# A nanobody against a bacterial CN hydrolase domain-containing protein

The nanobody covers a patch of loops, strands and helices on a bacterial CN hydrolase domain-containing protein. This surface mixes arginines and a glutamate with aromatic side chains and a methionine.

Target sequence: MKLAVCQYDIKWEDKEANKKRITELFEACPRKKEIDWLIFSEMTLSGFTMNTAAAELNDSDRQFFRDLAQRNNINISYGGVEDGFNNLISINRHGDRMNAYSKIHLYAFGGEDKEYKTGSKQEIFELEGLRVMPAVCFDLRFPYLFWKPAEKVDLYVVIAAWPMRRAEHWMTLLRARAVENQAYCVGVDRLGFEGRLEYSGNSMCFDPMGKVVLDAGTAEGLFVSEIEVAKETVAKTRERFPFLQERKNLDWQ

Starting nanobody: QVQLQESGGGLVQPGGSLRLSCAASGSTSKIRTMGWYRQDPGKGRELVALISYLNGRNYAGSVKGRFTISRDNAKNTVYLEMSSLKPEDTAVYYCNAETPTRFWDPEDFWGQGTQVTVSS

Computed backbone of the complex, before any changes:
């Protein structure tokens, strides 16, 4: 399965401009026909806003992604707000909803916990043979979410609006989740400014040994992985290095 | 450890243009973002324009399309090209530079300001 990430400069709360920009970037991608799965960043069409009315997905927004999936025969994962939850939504090549994960760890420093509802369920879904665990932005700072289900996961997908000031944490934590859980980890971030806060992208995918298999750097565009992500690579890594079997559940008192 | 020197302010008629300059000196290699803020008497400083070391640019909505920020890395200088100036653009304009600290909180450095007055 070939991954692609859309790393772009989100226009604040302007869904129609953002749909136009995504279309332009997709059409300009020379490798667009290689894509099996296209992944977008947190709150894809609005930016990470506390204005819930501006962030809430409508039927036209969902149809935009369904059309993109169907017309190009690709799976899509995108961010958006549904019924007050900050969701990562995944649809198949036919536009059918496969999963909707609600962010568990809201970013209280930005006021997210005052405006949005907390998700309560860790999710694992299957995407063309891969066992995928979705996560959103601040969830990445909480290793227990990744560690507990690790034996059931082939790939972690993390979508975010992660600031440039902490880009080193973003890249370090993505790699750590891949290495420590012996799975692929793909993270998708955005570009642009929100006031003084800059986003530098650094969308990346790491393999189960922590090697880079996709690196968007700080550029705007669609970025396609050079290799296919494969369940067999995960299985062989865990067979060769059966470290997950050595984990312990300690009682911390 | 970062010193900022503004120049280019002055008096201009509505519809006119000015170019502000801000030269940085000292420990400039760690500067992540430079920009311009402005302050009316009795109000706080408001963001006008930013430019990052990644060439990302941001503008306040009130100046978008009229002001342009740019930089000359060889001179460690940022510029603010102001056009179609309005009386409400009258303010003291401050240059800012942002650097990281060991604890990831940014540190701000400020110039002394340059007056821009737009009146007939």
């Amino acid at each position: 399965m070939k991954l692609a990430v859309c790393q772009y400069d989100i226009k604040w709360e302007d869904k129609e401009a953002n749909k136009k920009r995504i279309t332009e970037l997709f059409e300009a991608c020379p490798r667009k026909k290689e894509i099996d799965w296209l992944i977008f960043s947190e709150m894809t069409l609005s930016g990470f806003t506390m204005n819930t009315a501006a962030a809430e997905l409508n039927d036209s927004d969902r149809q935009f992604f369904r059309d993109l999936a169907q017309r190009n025969n690709i799976n899509i994962s995108y961010g958006g707000v549904e019924d007050g939850f900050n969701n990562l939504i995944s649809i198949n090549r036919h536009g059918d909803r496969m999963n909707a994960y609600s962010k568990i760890h809201l970013y209280a420093f930005g006021g997210e916990d005052k405006e949005y509802k907390t998700g309560s369920k860790q999710e694992i879904f299957e995407l063309e043979g891969l066992r995928v665990m979705p996560a959103v932005c601040f969830d990445l700072r909480f290793p227990y979410l990744f560690w507990k289900p690790a034996e059931k996961v082939d790939l972690y997908v993390v979508i975010a609006a992660w600031p440039m000031r902490r880009a080193e944490h973003w890249m370090t934590l993505l790699r750590a989740r891949a290495v420590e859980n012996q799975a692929y980890c793909v993270g998708v971030d955005r570009l642009g400014f929100e006031g003084r806060l800059e986003y530098s992208g650094n969308s990346m995918c790491f393999d189960p040994m922590g090697k880079v298999v996709l690196d968007a750097g700080t550029a705007e565009g669609l970025f396609v992985s050079e290799i296919e992500v494969a369940k067999e690579t995960v299985a062989k890594t865990r067979e060769r290095f059966p470290f997950l079997q050595e984990r312990k559940n300690l009682d911390w008192q | 450890q970062v010193q900022l020197q503004e120049s280019g302010g002055g008096l201009v008629q509505p519809g006119g243009s000015l170019r502000l300059s801000c030269a940085a000196s000292g420990s400039t290699s760690k500067i992540r973002t430079m920009g311009w803020y402005r302050q009316d008497p009795g109000k706080g400083r408001e963001l006008v324009a930013l430019i990052s070391y990644l060439n990302g640019r941001n503008y306040a909505g009130s100046v978008k399309g009229r002001f342009t920020i740019s930089r000359d890395n060889a001179k460690n200088t940022v510029y603010l090209e102001m056009s179609s100036l309005k009386p409400e653009d009258t303010a003291v304009y401050y240059c800012n530079a942002e650097t990281p600290t060991r604890f990831w909180d940014p540190e701000d450095f400020w110039g002394q300001g340059t007056q821009v007055t737009v009146s007939s």

All structures and binding effects here come from computation, not experiment. Residues are numbered sequentially along each chain, not by an antibody scheme. Every mutation is in the nanobody, and each candidate is built on and compared with the incumbent, the best design so far.

## CDR3 and the target's arginines

What does S52G/E98D do? Binder S52 hydrogen-bonds to target E198, while binder E98 forms salt bridges with target R165 and R196.

Result: Predicted affinity decreases, and no reliable pose emerges. Losing the hydroxyl or shortening the acid could matter in this background, but the two cannot be separated.

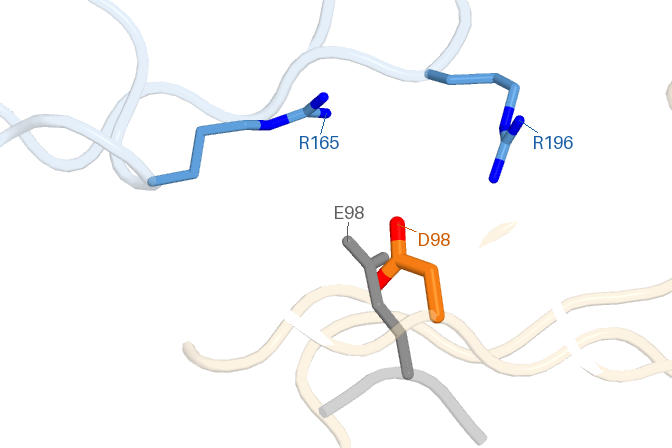
E98D beside target R165 and R196, with the old side chain gray, the new one orange and target residues blue. Only one of the repeated predictions is pictured each time, with dashes for its possible hydrogen bonds; a bond that most other predictions lack is treated as absent in the text.

How does P106D/D108E fare? Binder P106 rests against target R165, and binder D108 pairs with target R196.

Result: Computed binding goes down sharply, leaving the pose uncertain. An acid near arginine looks attractive, but position 106 may need nonpolar contact instead.

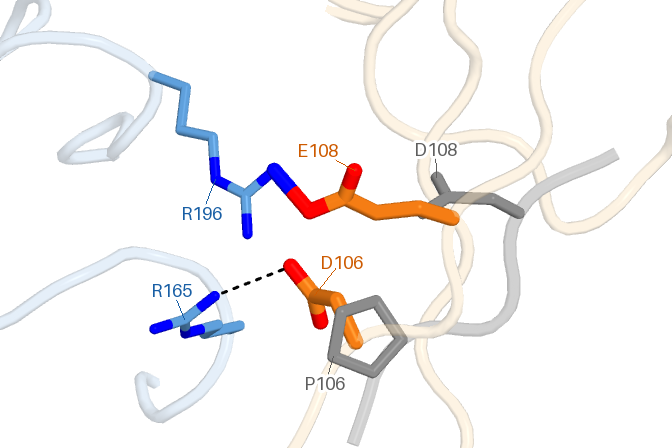
P106D/D108E with target R165 and R196.

## CDR2 and the target's strands

What follows from S52N/L54F/P106T/D108Y? The original residues contact target E198, M164, R165 and R196, respectively.

Result: The modelled interaction gets much weaker, with no dependable pose. Tyrosine cannot preserve the salt bridge at 108, and the larger CDR2 side chains may crowd the interface.

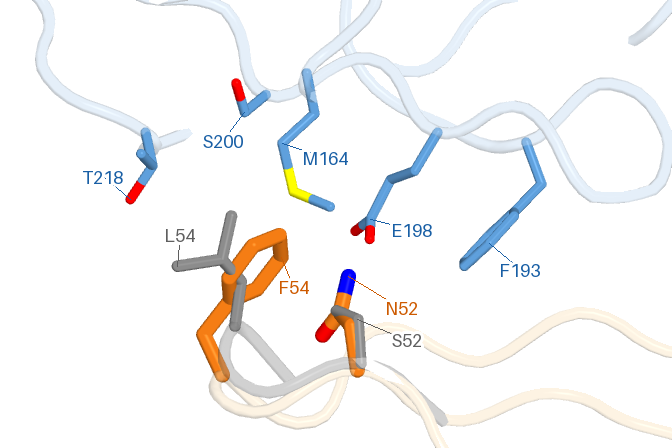
L54F and S52N near target M164, F193 and E198.

What about L50H/L54Y/R57Y/N96G? Binder L50 and L54 lie against target F193 and M164, while binder R57 and N96 only graze target F193 and R196.

Result: This candidate scores far below the incumbent and cannot be placed reliably. Replacing both leucines with more polar rings plausibly disrupts hydrophobic packing.

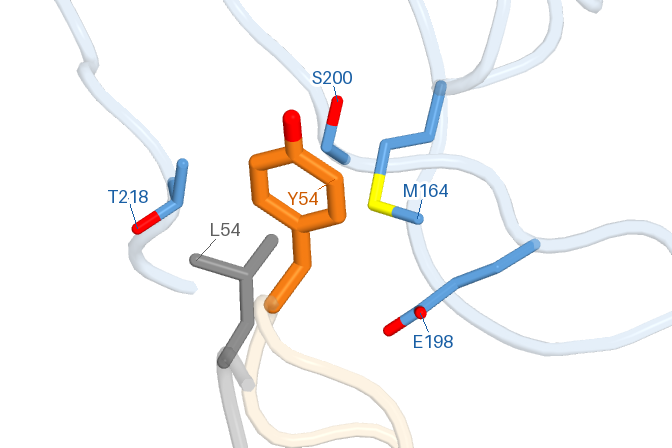
L54Y near target M164, E198 and S200.

How does Y53K/L54G/R57Q/N96D compare? Binder Y53 and L54 both cover target M164, and the other two positions lightly touch target F193 and R196.

Result: Predicted affinity falls steeply, and the pose is unresolved. Lysine and glycine probably offer the methionine less nonpolar surface.

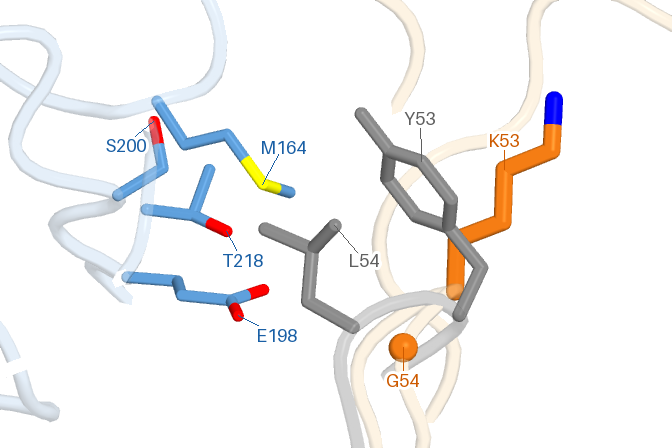
L54G and Y53K near target M164 and E198.

What is the effect of L50K/S52G/Y53T? The old side chains meet target F193, E198 and M164, in that order.

Result: The combination is predicted to weaken binding greatly, and gives no trustworthy pose. A positive charge beside target F193 and near R196 may be unfavorable, though two other contacts change as well.

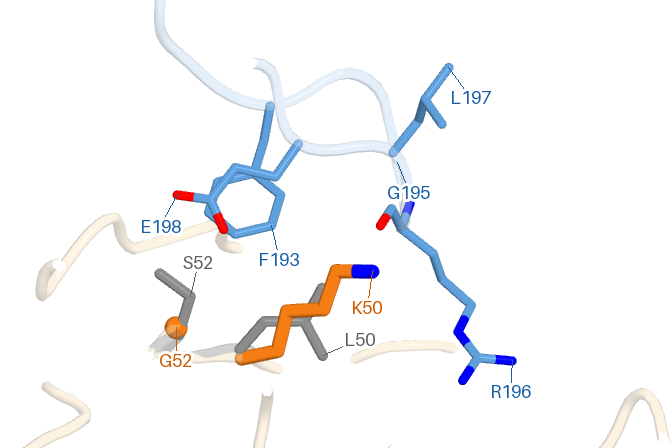
L50K and S52G near target F193, R196 and E198.

## CDR1 and its neighboring loops

What happens with R32Y/T33V/E98D/D108E? Binder R32 brushes target R165, and binder T33 has no consistent partner. Binder E98 bridges target R165 and R196, and binder D108 pairs with the latter.

Result: Computed binding drops a long way. Both acids keep their charge, and without a credible pose the cause stays unclear.

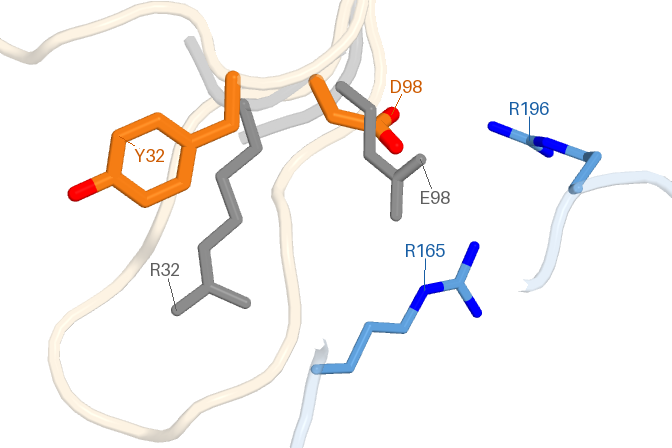
E98D and R32Y with target R165 and R196.

Where does T33V/S52G/P106V lead? Binder T33 lacks a steady contact, S52 hydrogen-bonds to target E198, and P106 leans on target R165.

Result: Predicted affinity increases, and this candidate becomes the incumbent. Binder V33 packs against target F193, V106 keeps the R165 contact, and G52 just skims F193 and E198. New backbone hydrogen bonds link binder Y53 and L54 to target E198, and binder W104 to target R166.

Glycine may let CDR2 settle closer while valine adds nonpolar contact. T33V and S52G both appear in earlier losing candidates, so context seems to matter.

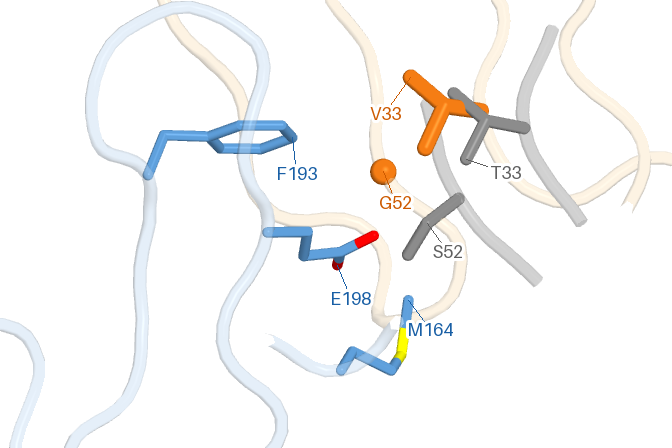
S52G and T33V near target M164, F193 and E198.

## The tip of CDR3

What does F103P/W104F/D108E bring? Binder F103 has no lasting contact, and D108 pairs with target R196. Binder W104 hydrogen-bonds to target R166 and E168 and lies against H169.

Result: The modelled interaction gets weaker. Binder P103 makes a backbone hydrogen bond to target R166 and packs on R166 and H169, and E108 keeps the salt bridge. However, binder F104 contacts only R166, and binder Y37 stops packing on R196. Losing tryptophan's larger, hydrogen-bonding ring may outweigh the gains.

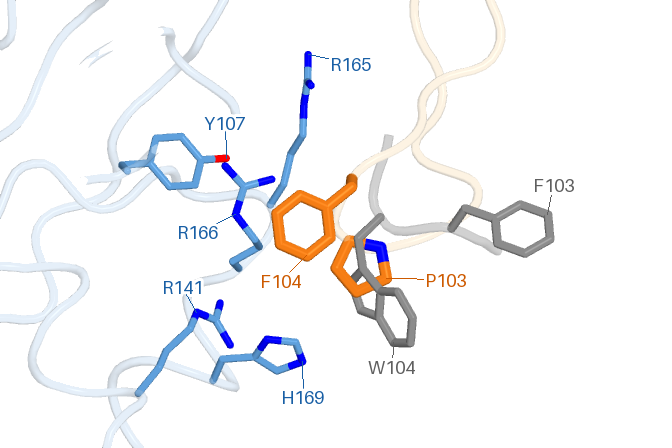
W104F and F103P among target Y107, R141, R166 and H169.

And R32L/W104F/D108E? Binder R32 now has no steady partner, W104 engages target R166, E168 and H169, and D108 pairs with R196.

Result: Computed binding is essentially unchanged, so the incumbent stays. Binder L32 meets target R165, F104 lies against R141 and R166, and E108 holds its salt bridge. Binder V33 and L54 gain packing on target R196 and E198, while Y37 loses its packing on R196. The added contacts may offset the missing tryptophan.

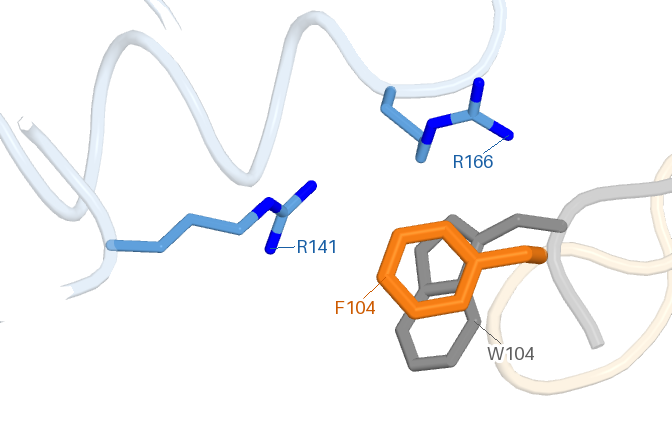
W104F beside target R141 and R166.

## The CDR2 turn and the CDR3 loop

How does G52E/Y53H perform? Binder G52 sits lightly against target F193 and E198, while Y53 covers M164 and makes a backbone hydrogen bond to E198.

Result: Predicted affinity decreases greatly, with no convincing pose. Glutamate probably crowds the turn and repels target E198, although histidine may contribute.

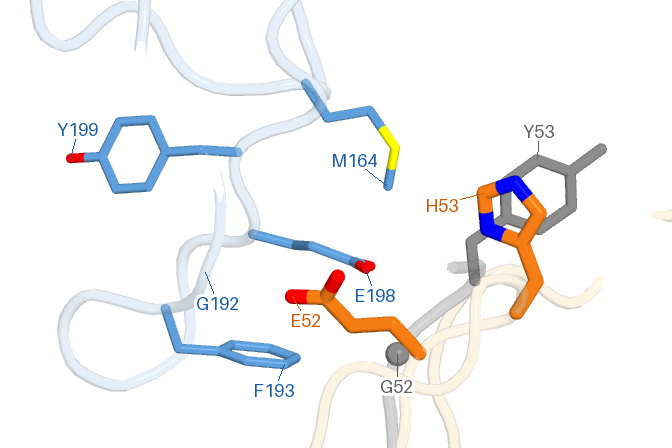
G52E and Y53H near target M164, F193 and E198.

What comes of R57T/E98D/F103P/D108E? Binder R57 grazes target F193, and F103 has no regular partner. Binder E98 pairs with target R165 and R196, and D108 with R196.

Result: These mutations are predicted to strengthen binding, and all four carry forward. Binder D98 and E108 both pair with target R196, while T57 still only grazes F193. Binder P103 packs on target R166 and H169 and makes a backbone hydrogen bond to R166. Binder W104 gains a hydrogen bond to target Y107, and V33 and L54 gain packing on R196 and E198.

The salt bridge to target R165 disappears, as does packing by binder Y37, Y53 and L54 on target R196, M164 and T218, respectively. Proline may brace the loop to advantage when tryptophan remains beside it, but no mutation is isolated.

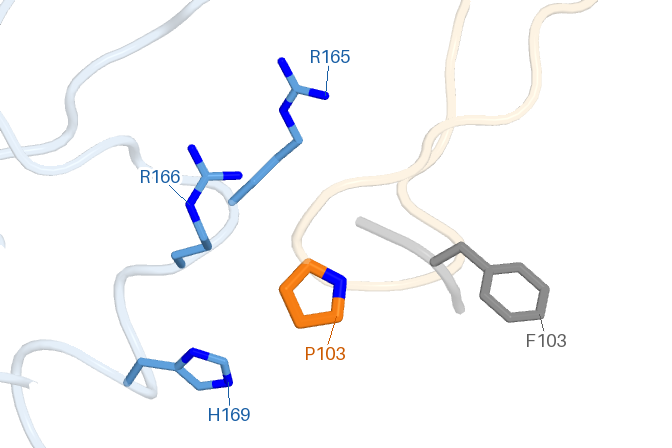
F103P with target R165, R166 and H169.

What changes with R32Y/N55G? In this incumbent, binder R32 rests on target M164, and N55 just reaches target E198.

Result: The candidate scores below the incumbent. Binder Y32 contacts target M164 and R165, Y53 regains M164, and G55 stays marginal. The contacts do not explain the decline.

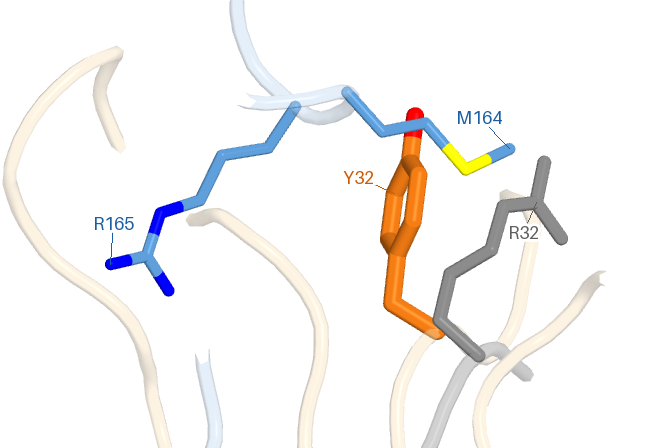
R32Y beside target M164 and R165.

What does L54V/G56W do? Binder L54 packs on target E198 and S200 and makes a backbone hydrogen bond to E198. Binder G56 skims target F193.

Result: The modelled interaction weakens severely, and no pose is secure. Valine has less reach than leucine, and tryptophan may not fit where glycine does.

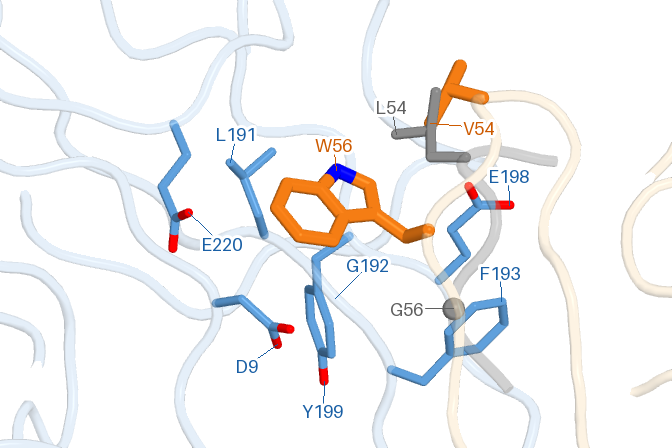
L54V and G56W near target F193, E198 and Y199.

How about N55H/R102T? Binder N55 has a faint contact with target E198, and R102 has no steady one.

Result: Computed binding goes up, making this the incumbent. Binder H55 still only brushes target E198, and T102 has no stable partner, but L54 gains packing on target M164. The effect may be indirect, through loop shape or less positive charge facing an arginine-rich surface.

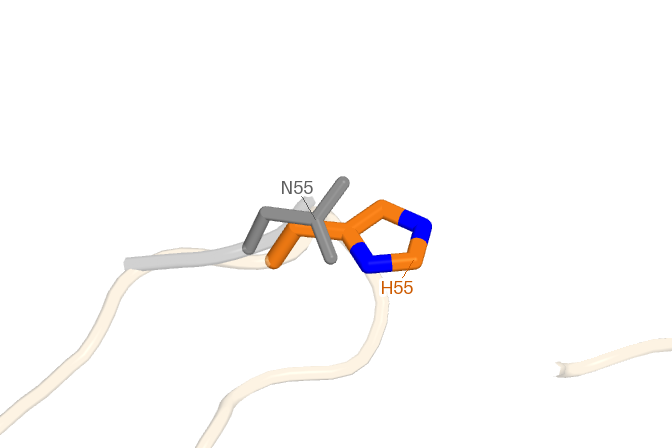
N55H, with no target residue near enough to draw.

What happens under Y53H/T57V/D98A/W104Y? Binder Y53 makes a backbone hydrogen bond to target E198, T57 grazes F193, and D98 pairs with R196. Binder W104 hydrogen-bonds to target Y107 and packs among F109, R141, R166 and H169.

Result: Predicted affinity drops heavily, and the pose is in doubt. Alanine removes a salt bridge, and tyrosine may fill the tryptophan site poorly.

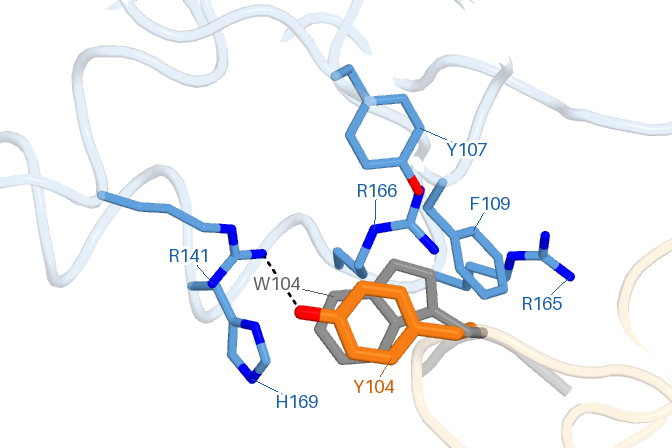
W104Y among target Y107, F109, R141, R166 and H169.

## The whole interface

The best design carries T33V/S52G/N55H/R57T/E98D/R102T/F103P/P106V/D108E. Its predicted binding is far stronger than the starting nanobody's, and its modelled interface is confident.

Final nanobody: QVQLQESGGGLVQPGGSLRLSCAASGSTSKIRVMGWYRQDPGKGRELVALIGYLHGTNYAGSVKGRFTISRDNAKNTVYLEMSSLKPEDTAVYYCNADTPTTPWDVEEFWGQGTQVTVSS

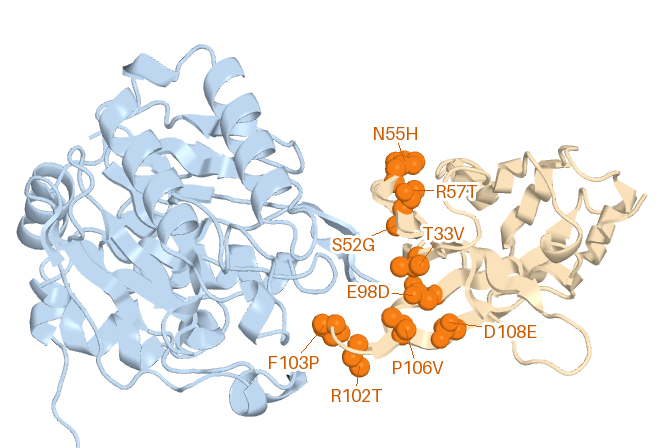
The final complex, with the target pale blue, the binder pale orange and side chains that differ from the start as orange spheres.

The predictions favor surrounding target R196 with acids at binder 98 and 108, supported by hydrogen bonds from binder Y37 and N96. Target F193 suits nonpolar side chains at binder 33 and 50, with N58 alongside. Glycine at binder 52 appears to let the backbone of 53 and 54 reach target E198, while leucine at 54 covers M164 and S200.

In CDR3, the predictions favor proline at 103 against target R166 and H169, and tryptophan at 104 among Y107, F109, R141, R166 and H169. Compact nonpolar residues at binder 100 and 106 suit target R165.

They disfavor candidates with bulk at binder 52 or 56, replacements for L50, Y53 or L54, polar residues at 106, or a missing acid at 98 or 108. Because mutations always come in groups, these preferences remain inferences.